Tuning a minibinder against ribosomal protein uS7

The target, small ribosomal subunit protein uS7: MSGQGTGFSLGEGVEVRPDKIRLFGKWSWVGVEVRDPSLKRYINLKPVWLPHTGGRHEKRRFGKAEVPIVERLMNKLMRPGRNGGKKHLAYNIVKTAFDIIYFETGENPIQVLVKAIENSAPREDTTKITYGGITYRVSVDVAPQRRVDQALKFIADGARQCAFNNPKPIEECLAEELILAARGDPRSYAIRQKEEIERIALSSR

The starting binder, 68 residues long: DDEDEMEDEFSEEDMRDMIVRASAYIYRLAQRLKNGKLSKEQAERILRKIERAAKLIVRLARKIIRRQ

The two are predicted to dock like this:
Amino acid sequence: MSGQGTGFSLGEGVEVRPDKIRLFGKWSWVGVEVRDPSLKRYINLKPVWLPHTGGRHEKRRFGKAEVPIVERLMNKLMRPGRNGGKKHLAYNIVKTAFDIIYFETGENPIQVLVKAIENSAPREDTTKITYGGITYRVSVDVAPQRRVDQALKFIADGARQCAFNNPKPIEECLAEELILAARGDPRSYAIRQKEEIERIALSSR
Amino acid sequence: DDEDEMEDEFSEEDMRDMIVRASAYIYRLAQRLKNGKLSKEQAERILRKIERAAKLIVRLARKIIRRQ
Repeated sequence: MSGQGTGFSLGEGVEVRPDKIRLFGKWSWVGVEVRDPSLKRYINLKPVWLPHTGGRHEKRRFGKAEVPIVERLMNKLMRPGRNGGKKHLAYNIVKTAFDIIYFETGENPIQVLVKAIENSAPREDTTKITYGGITYRVSVDVAPQRRVDQALKFIADGARQCAFNNPKPIEECLAEELILAARGDPRSYAIRQKEEIERIALSSR
Repeated sequence: DDEDEMEDEFSEEDMRDMIVRASAYIYRLAQRLKNGKLSKEQAERILRKIERAAKLIVRLARKIIRRQ
């Protein structure tokens, strides 16, 4: 980064500073915090205008941690086979849900999403171990990448369940799910799923 | 109020779009209030959502007028 060498010409190309990049043209990435240090590396908040990673043909292989967090939410809203090619639908759902979050809370929807993920991400789960033909349930810590992935799955599942056979559109359901989860409210499907998993893990210790 | 600081960064085009979108949201909420069989608690929640969105519209409209 340098301003040197730009003296005479006003022909410096337009550079978009990271603090000027706004999701959907509206939501600033500046000041968005991840409270849980263990999740910070796995919630990608690198500023982008649009949640798509752009052309995927050149960067087809990147980890989930490199995918913008909002794109990961969009991907969870899409179901294989039924929504394949419905990326514009998932985009509009998230875009509109973020507007609704702002209308109802006055908060930055990106920050609300981060809080919802942190609150919905189980820290412990169970796994099955077989020894001597007997299956045991034992508690295990959940890796941070899987914690984020599970939280996004629960949020998307909660929004879909809310919208099923309901005149409330899915974007309102998603906004409500995110707001409730960000507050840790057990009315959130995602919060209930997280609490149930952790309850079972505690009893299996 | 932190809401005012975020709104100061919106362009006029963004504020006009937000007014349109908030108005559409209020319309859908009002329709549900009019046509739905809602408990007292459910109706109160919808009314509070309408109030918040309407206050936002007023704030955005005032900011646009001040920039004229």

The site centred on a target helix bearing Tyr102, Phe103 and Glu104. The binder's first helix and following loop reached a target loop containing Arg22, Lys26 and Trp27, while its second helix extended to target Glu172. Nothing was tested in the lab: all structures and effects on binding were computed. Each round made swaps in the best binder so far, called the parent.

1. Tryptophan in place of Phe10 and methionine in place of Arg21 had a positive predicted effect. Trp10 kept the old ring's contacts with target Lys26, Trp27 and Tyr102 and added a hydrogen bond to the Lys26 backbone, which phenylalanine's side chain cannot make. Met21 gave up a salt bridge to target Asp99 but removed a positive charge near target Lys26 and Lys95. Either swap may have helped, and both were carried forward.

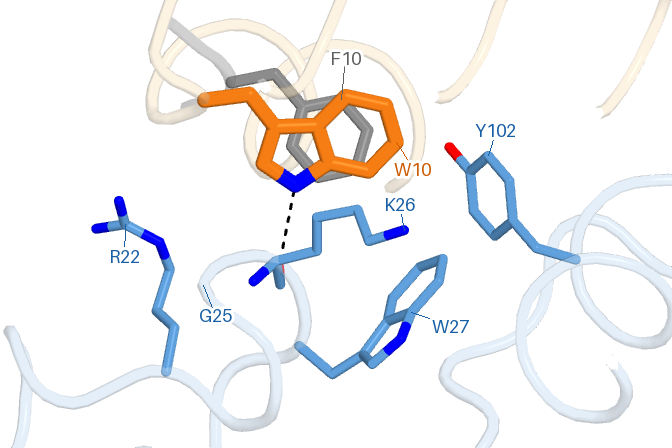
Tryptophan (orange) in place of Phe10 (gray), with target Lys26, Trp27 and Tyr102 (blue). Each close-up shows one of several predicted models, with close polar atoms joined by dashes; only those that persist from model to model count as bonds in the text.

2. With alanine in place of Glu3 and isoleucine in place of Met6, the predicted effect was positive. Ala3 retained a backbone hydrogen bond to target Tyr102. Branched Ile6 reached that ring as well as target Trp27 and Asn108, perhaps filling the space more snugly. This design became the parent.

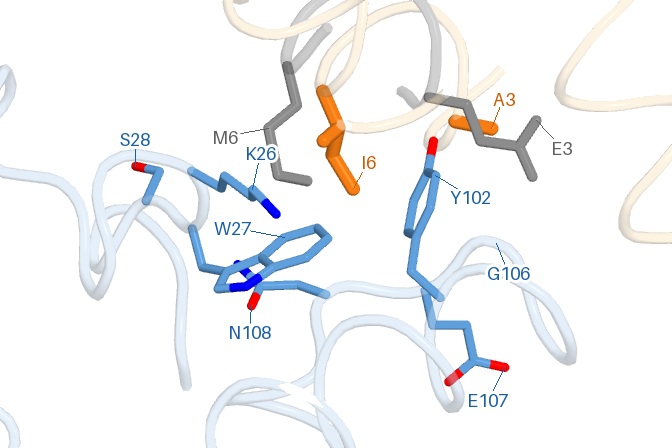
Isoleucine in place of Met6 and alanine in place of Glu3, with target Trp27, Tyr102 and Asn108.

3. Glutamine in place of Ala3 and valine in place of Trp10 gave a strongly negative predicted effect. Gln3 added contact with target Gly106, but little Val10 only grazed the target loop. Losing tryptophan's broad face and hydrogen bond was the likely cost.

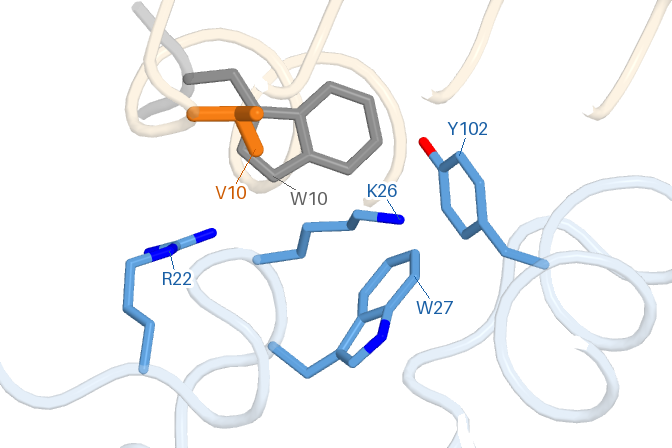
Valine in place of Trp10, with target Lys26, Trp27 and Tyr102.

4. This round put lysine in place of Glu9 and phenylalanine in place of Met21, and the predicted effect was negative. Lys9 preserved the backbone hydrogen bond to target Arg22, and Phe21 leaned on target Phe103. Binder Asp17, however, lost its salt bridge to target Lys26, and extra positive charge may have suited that basic loop poorly.

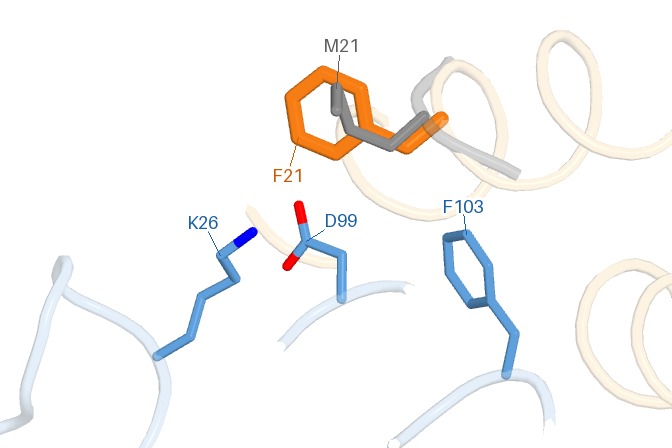
Phenylalanine in place of Met21, with target Lys26, Asp99 and Phe103.

5. For leucine in place of Trp10 and glutamine in place of Tyr25, the predicted effect was strongly negative. Leu10 reached only target Lys26. Gln25 stayed against target Ile100 and Phe103 but lost the contact with Glu172 and the hydrogen bond to Glu104. Removing both aromatic side chains probably left too little surface covered.

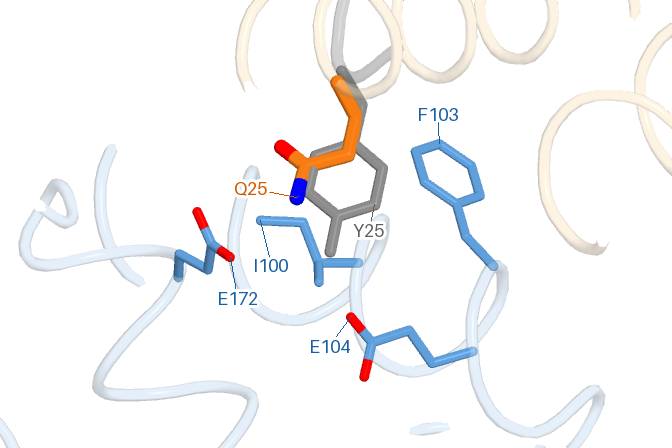
Glutamine in place of Tyr25, with target Ile100, Phe103, Glu104 and Glu172.

6. Tryptophan in place of Arg28 and phenylalanine in place of Leu56 were predicted to have a negative effect. Trp28 settled against target Pro169 and Glu171, while Phe56 met the same target rings as leucine had. Binder Asp17 lost its pairing with target Lys26, which may have offset the new packing.

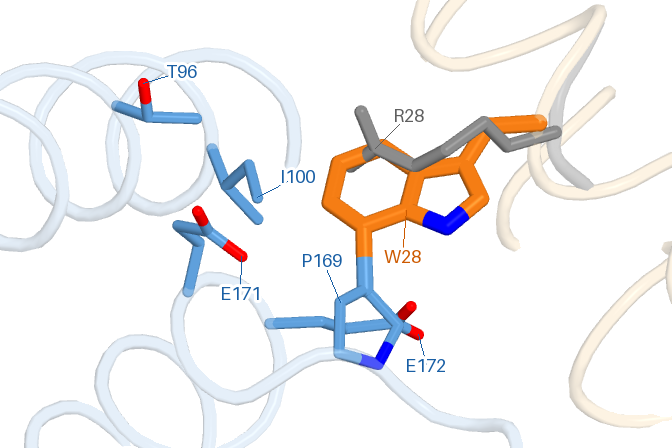
Tryptophan in place of Arg28, with target Pro169, Glu171 and Glu172.

7. Tyrosine went in place of each of Leu29, Arg32 and Arg52, with a strongly negative predicted effect. The arginines had formed salt bridges to target Glu172 and Glu104. Tyr29 and Tyr32 hydrogen-bonded to Glu172 instead, and Tyr52 hardly reached the target, suggesting that this acidic patch preferred charged partners.

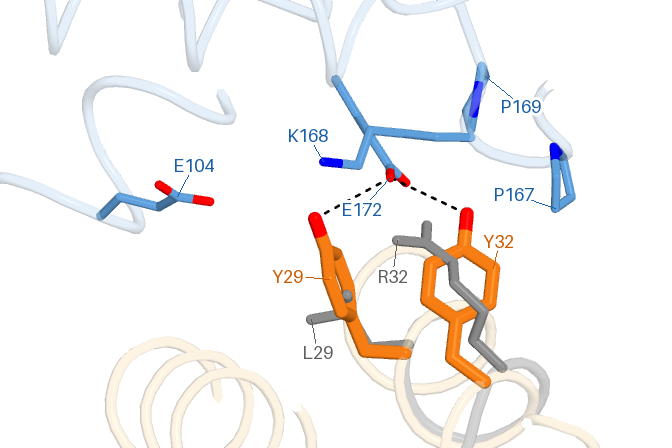
Tyrosines in place of Leu29 and Arg32, with target Glu104, Lys168 and Glu172.

8. The predicted effect of phenylalanine in place of Ile6 and histidine in place of Met18 was strongly negative. Phe6 kept isoleucine's neighbours, but His18 lost methionine's contact with target Phe103. A flexible, nonpolar chain seemed better able to span the space between target Trp27 and Phe103.

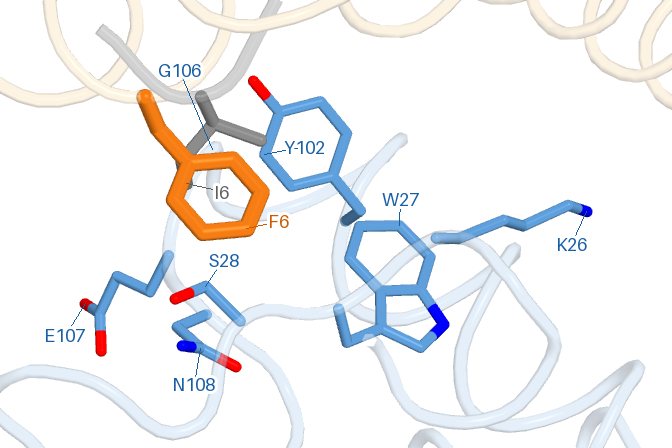
Phenylalanine in place of Ile6, with target Trp27, Tyr102 and Asn108.

9. Phenylalanine in place of both Trp10 and Leu29, with glutamate in place of Asp14, had a negative predicted effect. Glu14 maintained the salt bridge to target Arg22, and position 29 remained peripheral. The likelier cause was Phe10, which lost the hydrogen bond to target Lys26 and the contact with target Tyr102.

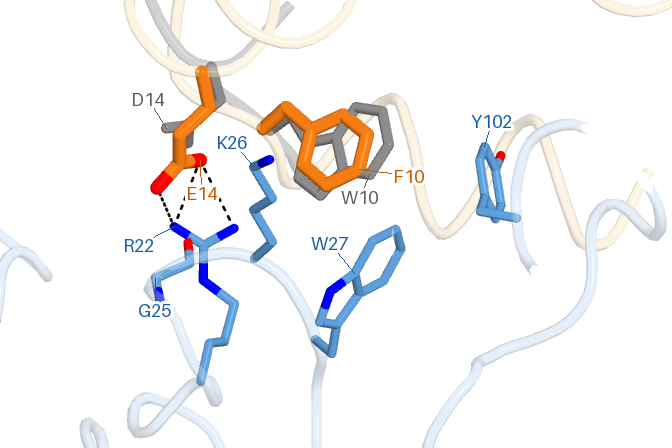
Phenylalanine in place of Trp10 and glutamate in place of Asp14, with target Arg22, Lys26 and Trp27.

10. Pairing phenylalanine in place of Ile6 with asparagine in place of Met18 produced a strongly negative predicted effect. Short, polar Asn18 hydrogen-bonded to target Lys26 but let go of Trp27 and Phe103, and the binder's links to target Arg22 disappeared. Since round 8 also included Phe6, its bulk could have contributed both times.

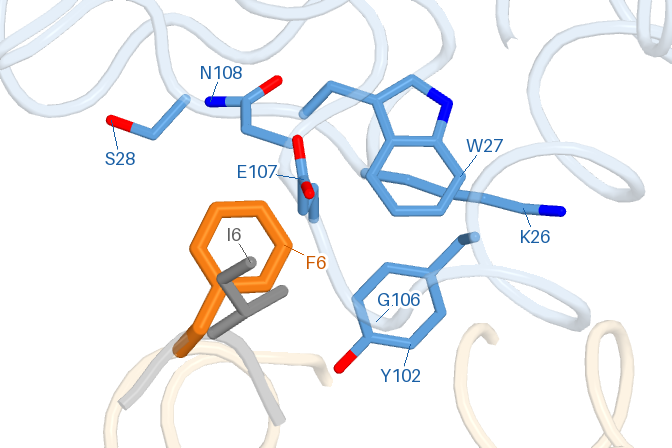
Phenylalanine in place of Ile6, with target Trp27, Tyr102 and Asn108.

11. With histidine in place of Asp14, tyrosine in place of Asp17 and phenylalanine in place of Tyr25, the predicted effect was about neutral. Salt bridges to target Arg22 and Lys26 went, as did the hydrogen bond to target Glu104. His14 may have compensated by resting against target Gly25 and Lys26, while Phe25 preserved the ring packing. The parent stayed unchanged.

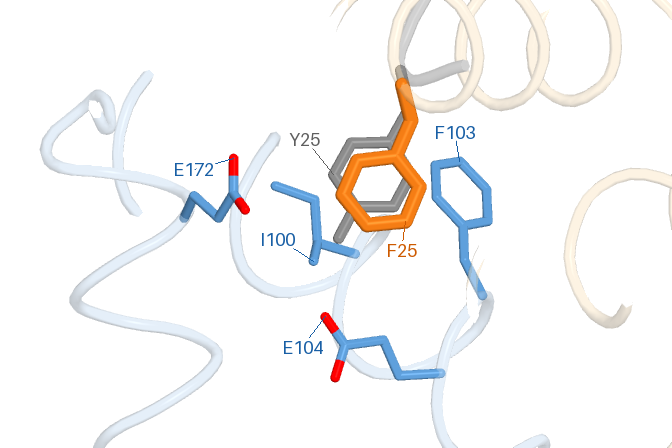
Phenylalanine in place of Tyr25, with target Ile100, Phe103 and Glu104.

12. Asparagine in place of Glu7 and isoleucine in place of Leu29 had a strongly negative predicted effect. Glu7 had lain against target Tyr102 and hydrogen-bonded to it, whereas the shorter Asn7 scarcely reached it. Position 29 stayed marginal, so the loss at Tyr102 was the more plausible explanation.

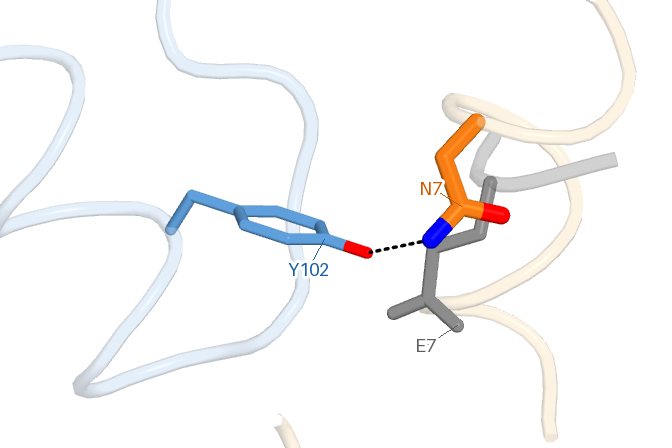
Asparagine in place of Glu7, with target Tyr102.

13. Next came phenylalanine in place of Glu7, glutamine in place of Met21 and isoleucine in place of Leu29. The predicted effect was negative. Gln21 met target Phe103, and Phe7 touched target Tyr102 without a hydrogen bond. Binder Trp10 also lost contact with Tyr102, hinting at a disturbed fit around that ring.

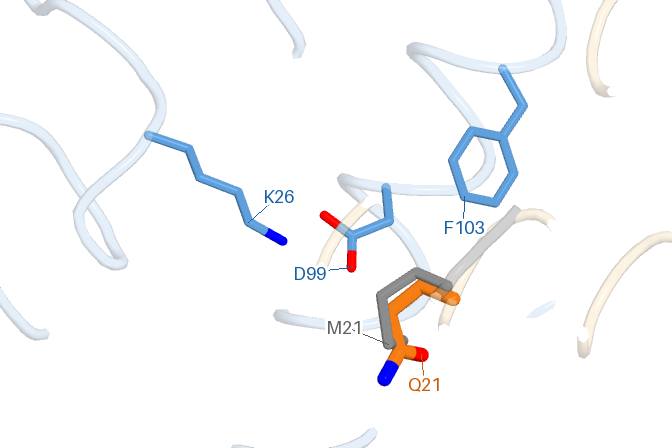
Glutamine in place of Met21, with target Lys26, Asp99 and Phe103.

14. Glutamine in place of Glu7, alanine in place of Glu9 and leucine in place of Met18 together had a strongly negative predicted effect. The hydrogen bonds from positions 7 and 9 survived, but Gln7 no longer lay against target Tyr102, and Leu18 missed target Trp27. Even these modest changes may have loosened important packing.

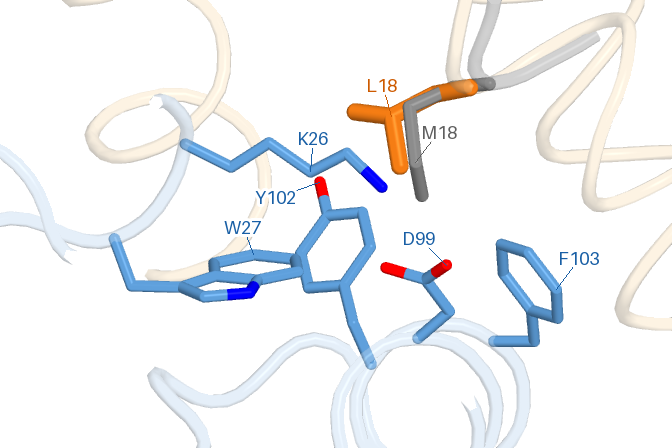
Leucine in place of Met18, with target Lys26, Trp27 and Phe103.

15. For glutamate in place of Trp10, arginine in place of Ala22 and tyrosine in place of Arg32, the predicted effect was strongly negative. The binder could not be placed reliably, so no new contacts could explain why. Plausibly, it missed its tryptophan, and arginine did not fit where alanine had sat against target Phe103.

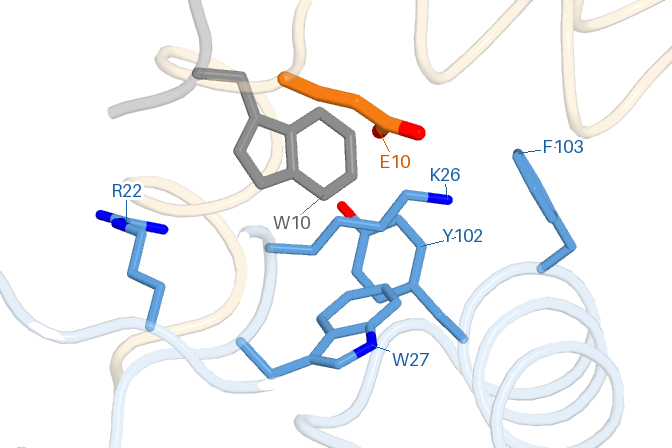
Glutamate in place of Trp10, with target Lys26, Trp27 and Tyr102.

16. Glutamate in place of both Asp2 and Asp14, with valine in place of Leu56, gave a positive predicted effect. Asp2 had lacked a consistent partner, but the longer Glu2 reached target Glu107 and hydrogen-bonded to the backbone of target Asn108, a possible source of the gain. Glu14 still paired with target Arg22, and Val56 kept target Phe103 while releasing Tyr102. All three swaps entered the parent.

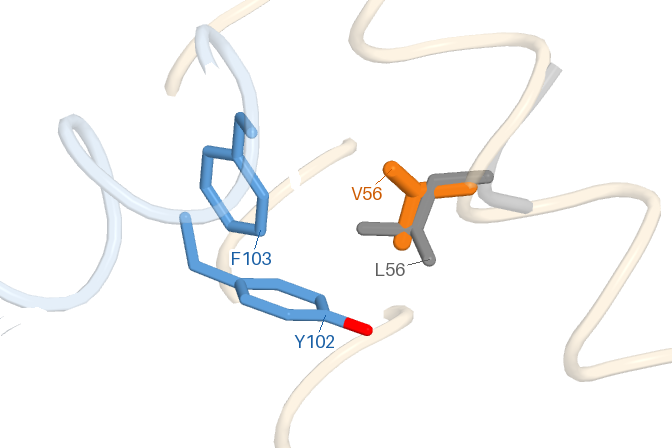
Valine in place of Leu56, with target Tyr102 and Phe103.

17. With arginine in place of Glu2, tryptophan in place of Glu7 and lysine in place of Arg28, the predicted effect was negative. Lys28 retained a salt bridge to target Glu172, but neither Arg2 nor Trp7 found a stable contact, and the binder shifted on the target. The glutamates had probably helped hold the first helix in position.

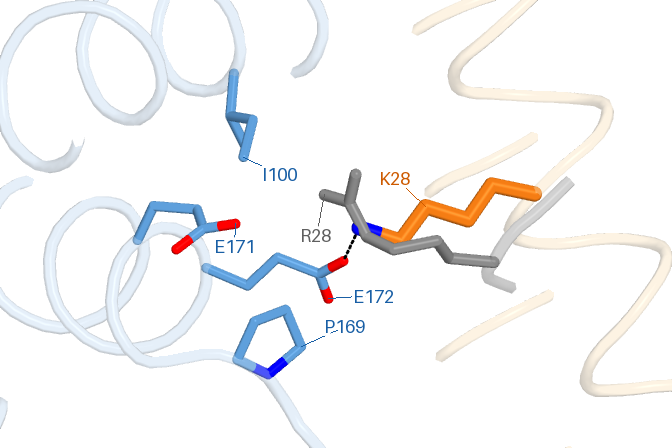
Lysine in place of Arg28, with target Pro169, Glu171 and Glu172.

18. Alanine in place of Glu2 and tyrosine in place of Ala53 brought a negative predicted effect. Ala2 lost the hydrogen bond to target Asn108. Tyr53 formed one to target Glu104, but binder Tyr25 lost its own to that residue, so the new bond looked more like a trade than a gain.

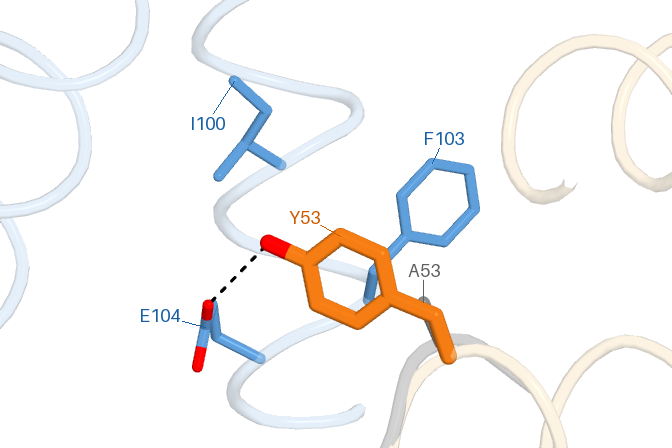
Tyrosine in place of Ala53, with target Ile100, Phe103 and Glu104.

The best design came from round 16 and carried Glu2, Ala3, Ile6, Trp10, Glu14, Met21 and Val56. Relative to the start, their combined predicted effect was strongly positive, and the interface was modelled with confidence.

Its sequence: DEADEIEDEWSEEEMRDMIVMASAYIYRLAQRLKNGKLSKEQAERILRKIERAAKVIVRLARKIIRRQ

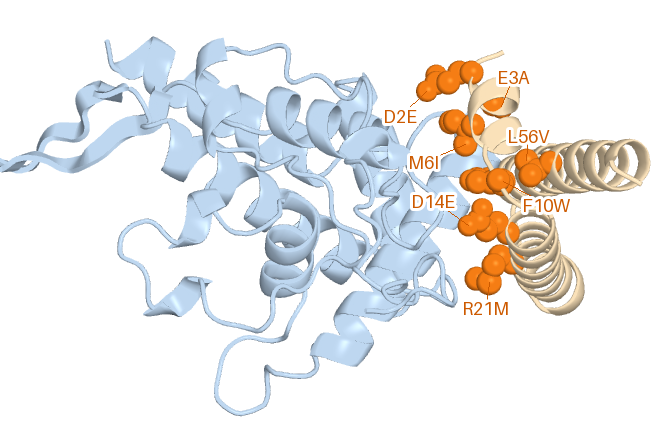
The final complex, with the target pale blue, the binder pale orange and side chains that differ from the start as orange spheres.

The predictions favored a binder that wrapped the target's Trp27, Tyr102 and Phe103 in well-fitted side chains. That meant tryptophan at binder position 10 for packing and a hydrogen bond to the target backbone, isoleucine at 6, flexible methionine at 18, and an aromatic ring at 25, where the hydroxyl appeared dispensable. Nonpolar binder residues Met21, Ala22 and Val56 completed the cover over Phe103.

Around that core, they favored glutamates at binder positions 2 and 7, long enough to reach target Asn108 and Tyr102, and arginines at 32 and 52 facing target Glu172 and Glu104. Because swaps always came in groups, each preference remained an inference. On that evidence, the changes to avoid were shrinking Trp10, making position 18 polar or branched, replacing Glu7, removing the positive charges opposite the acidic patch, and adding bulky rings at the edges at the expense of existing polar contacts.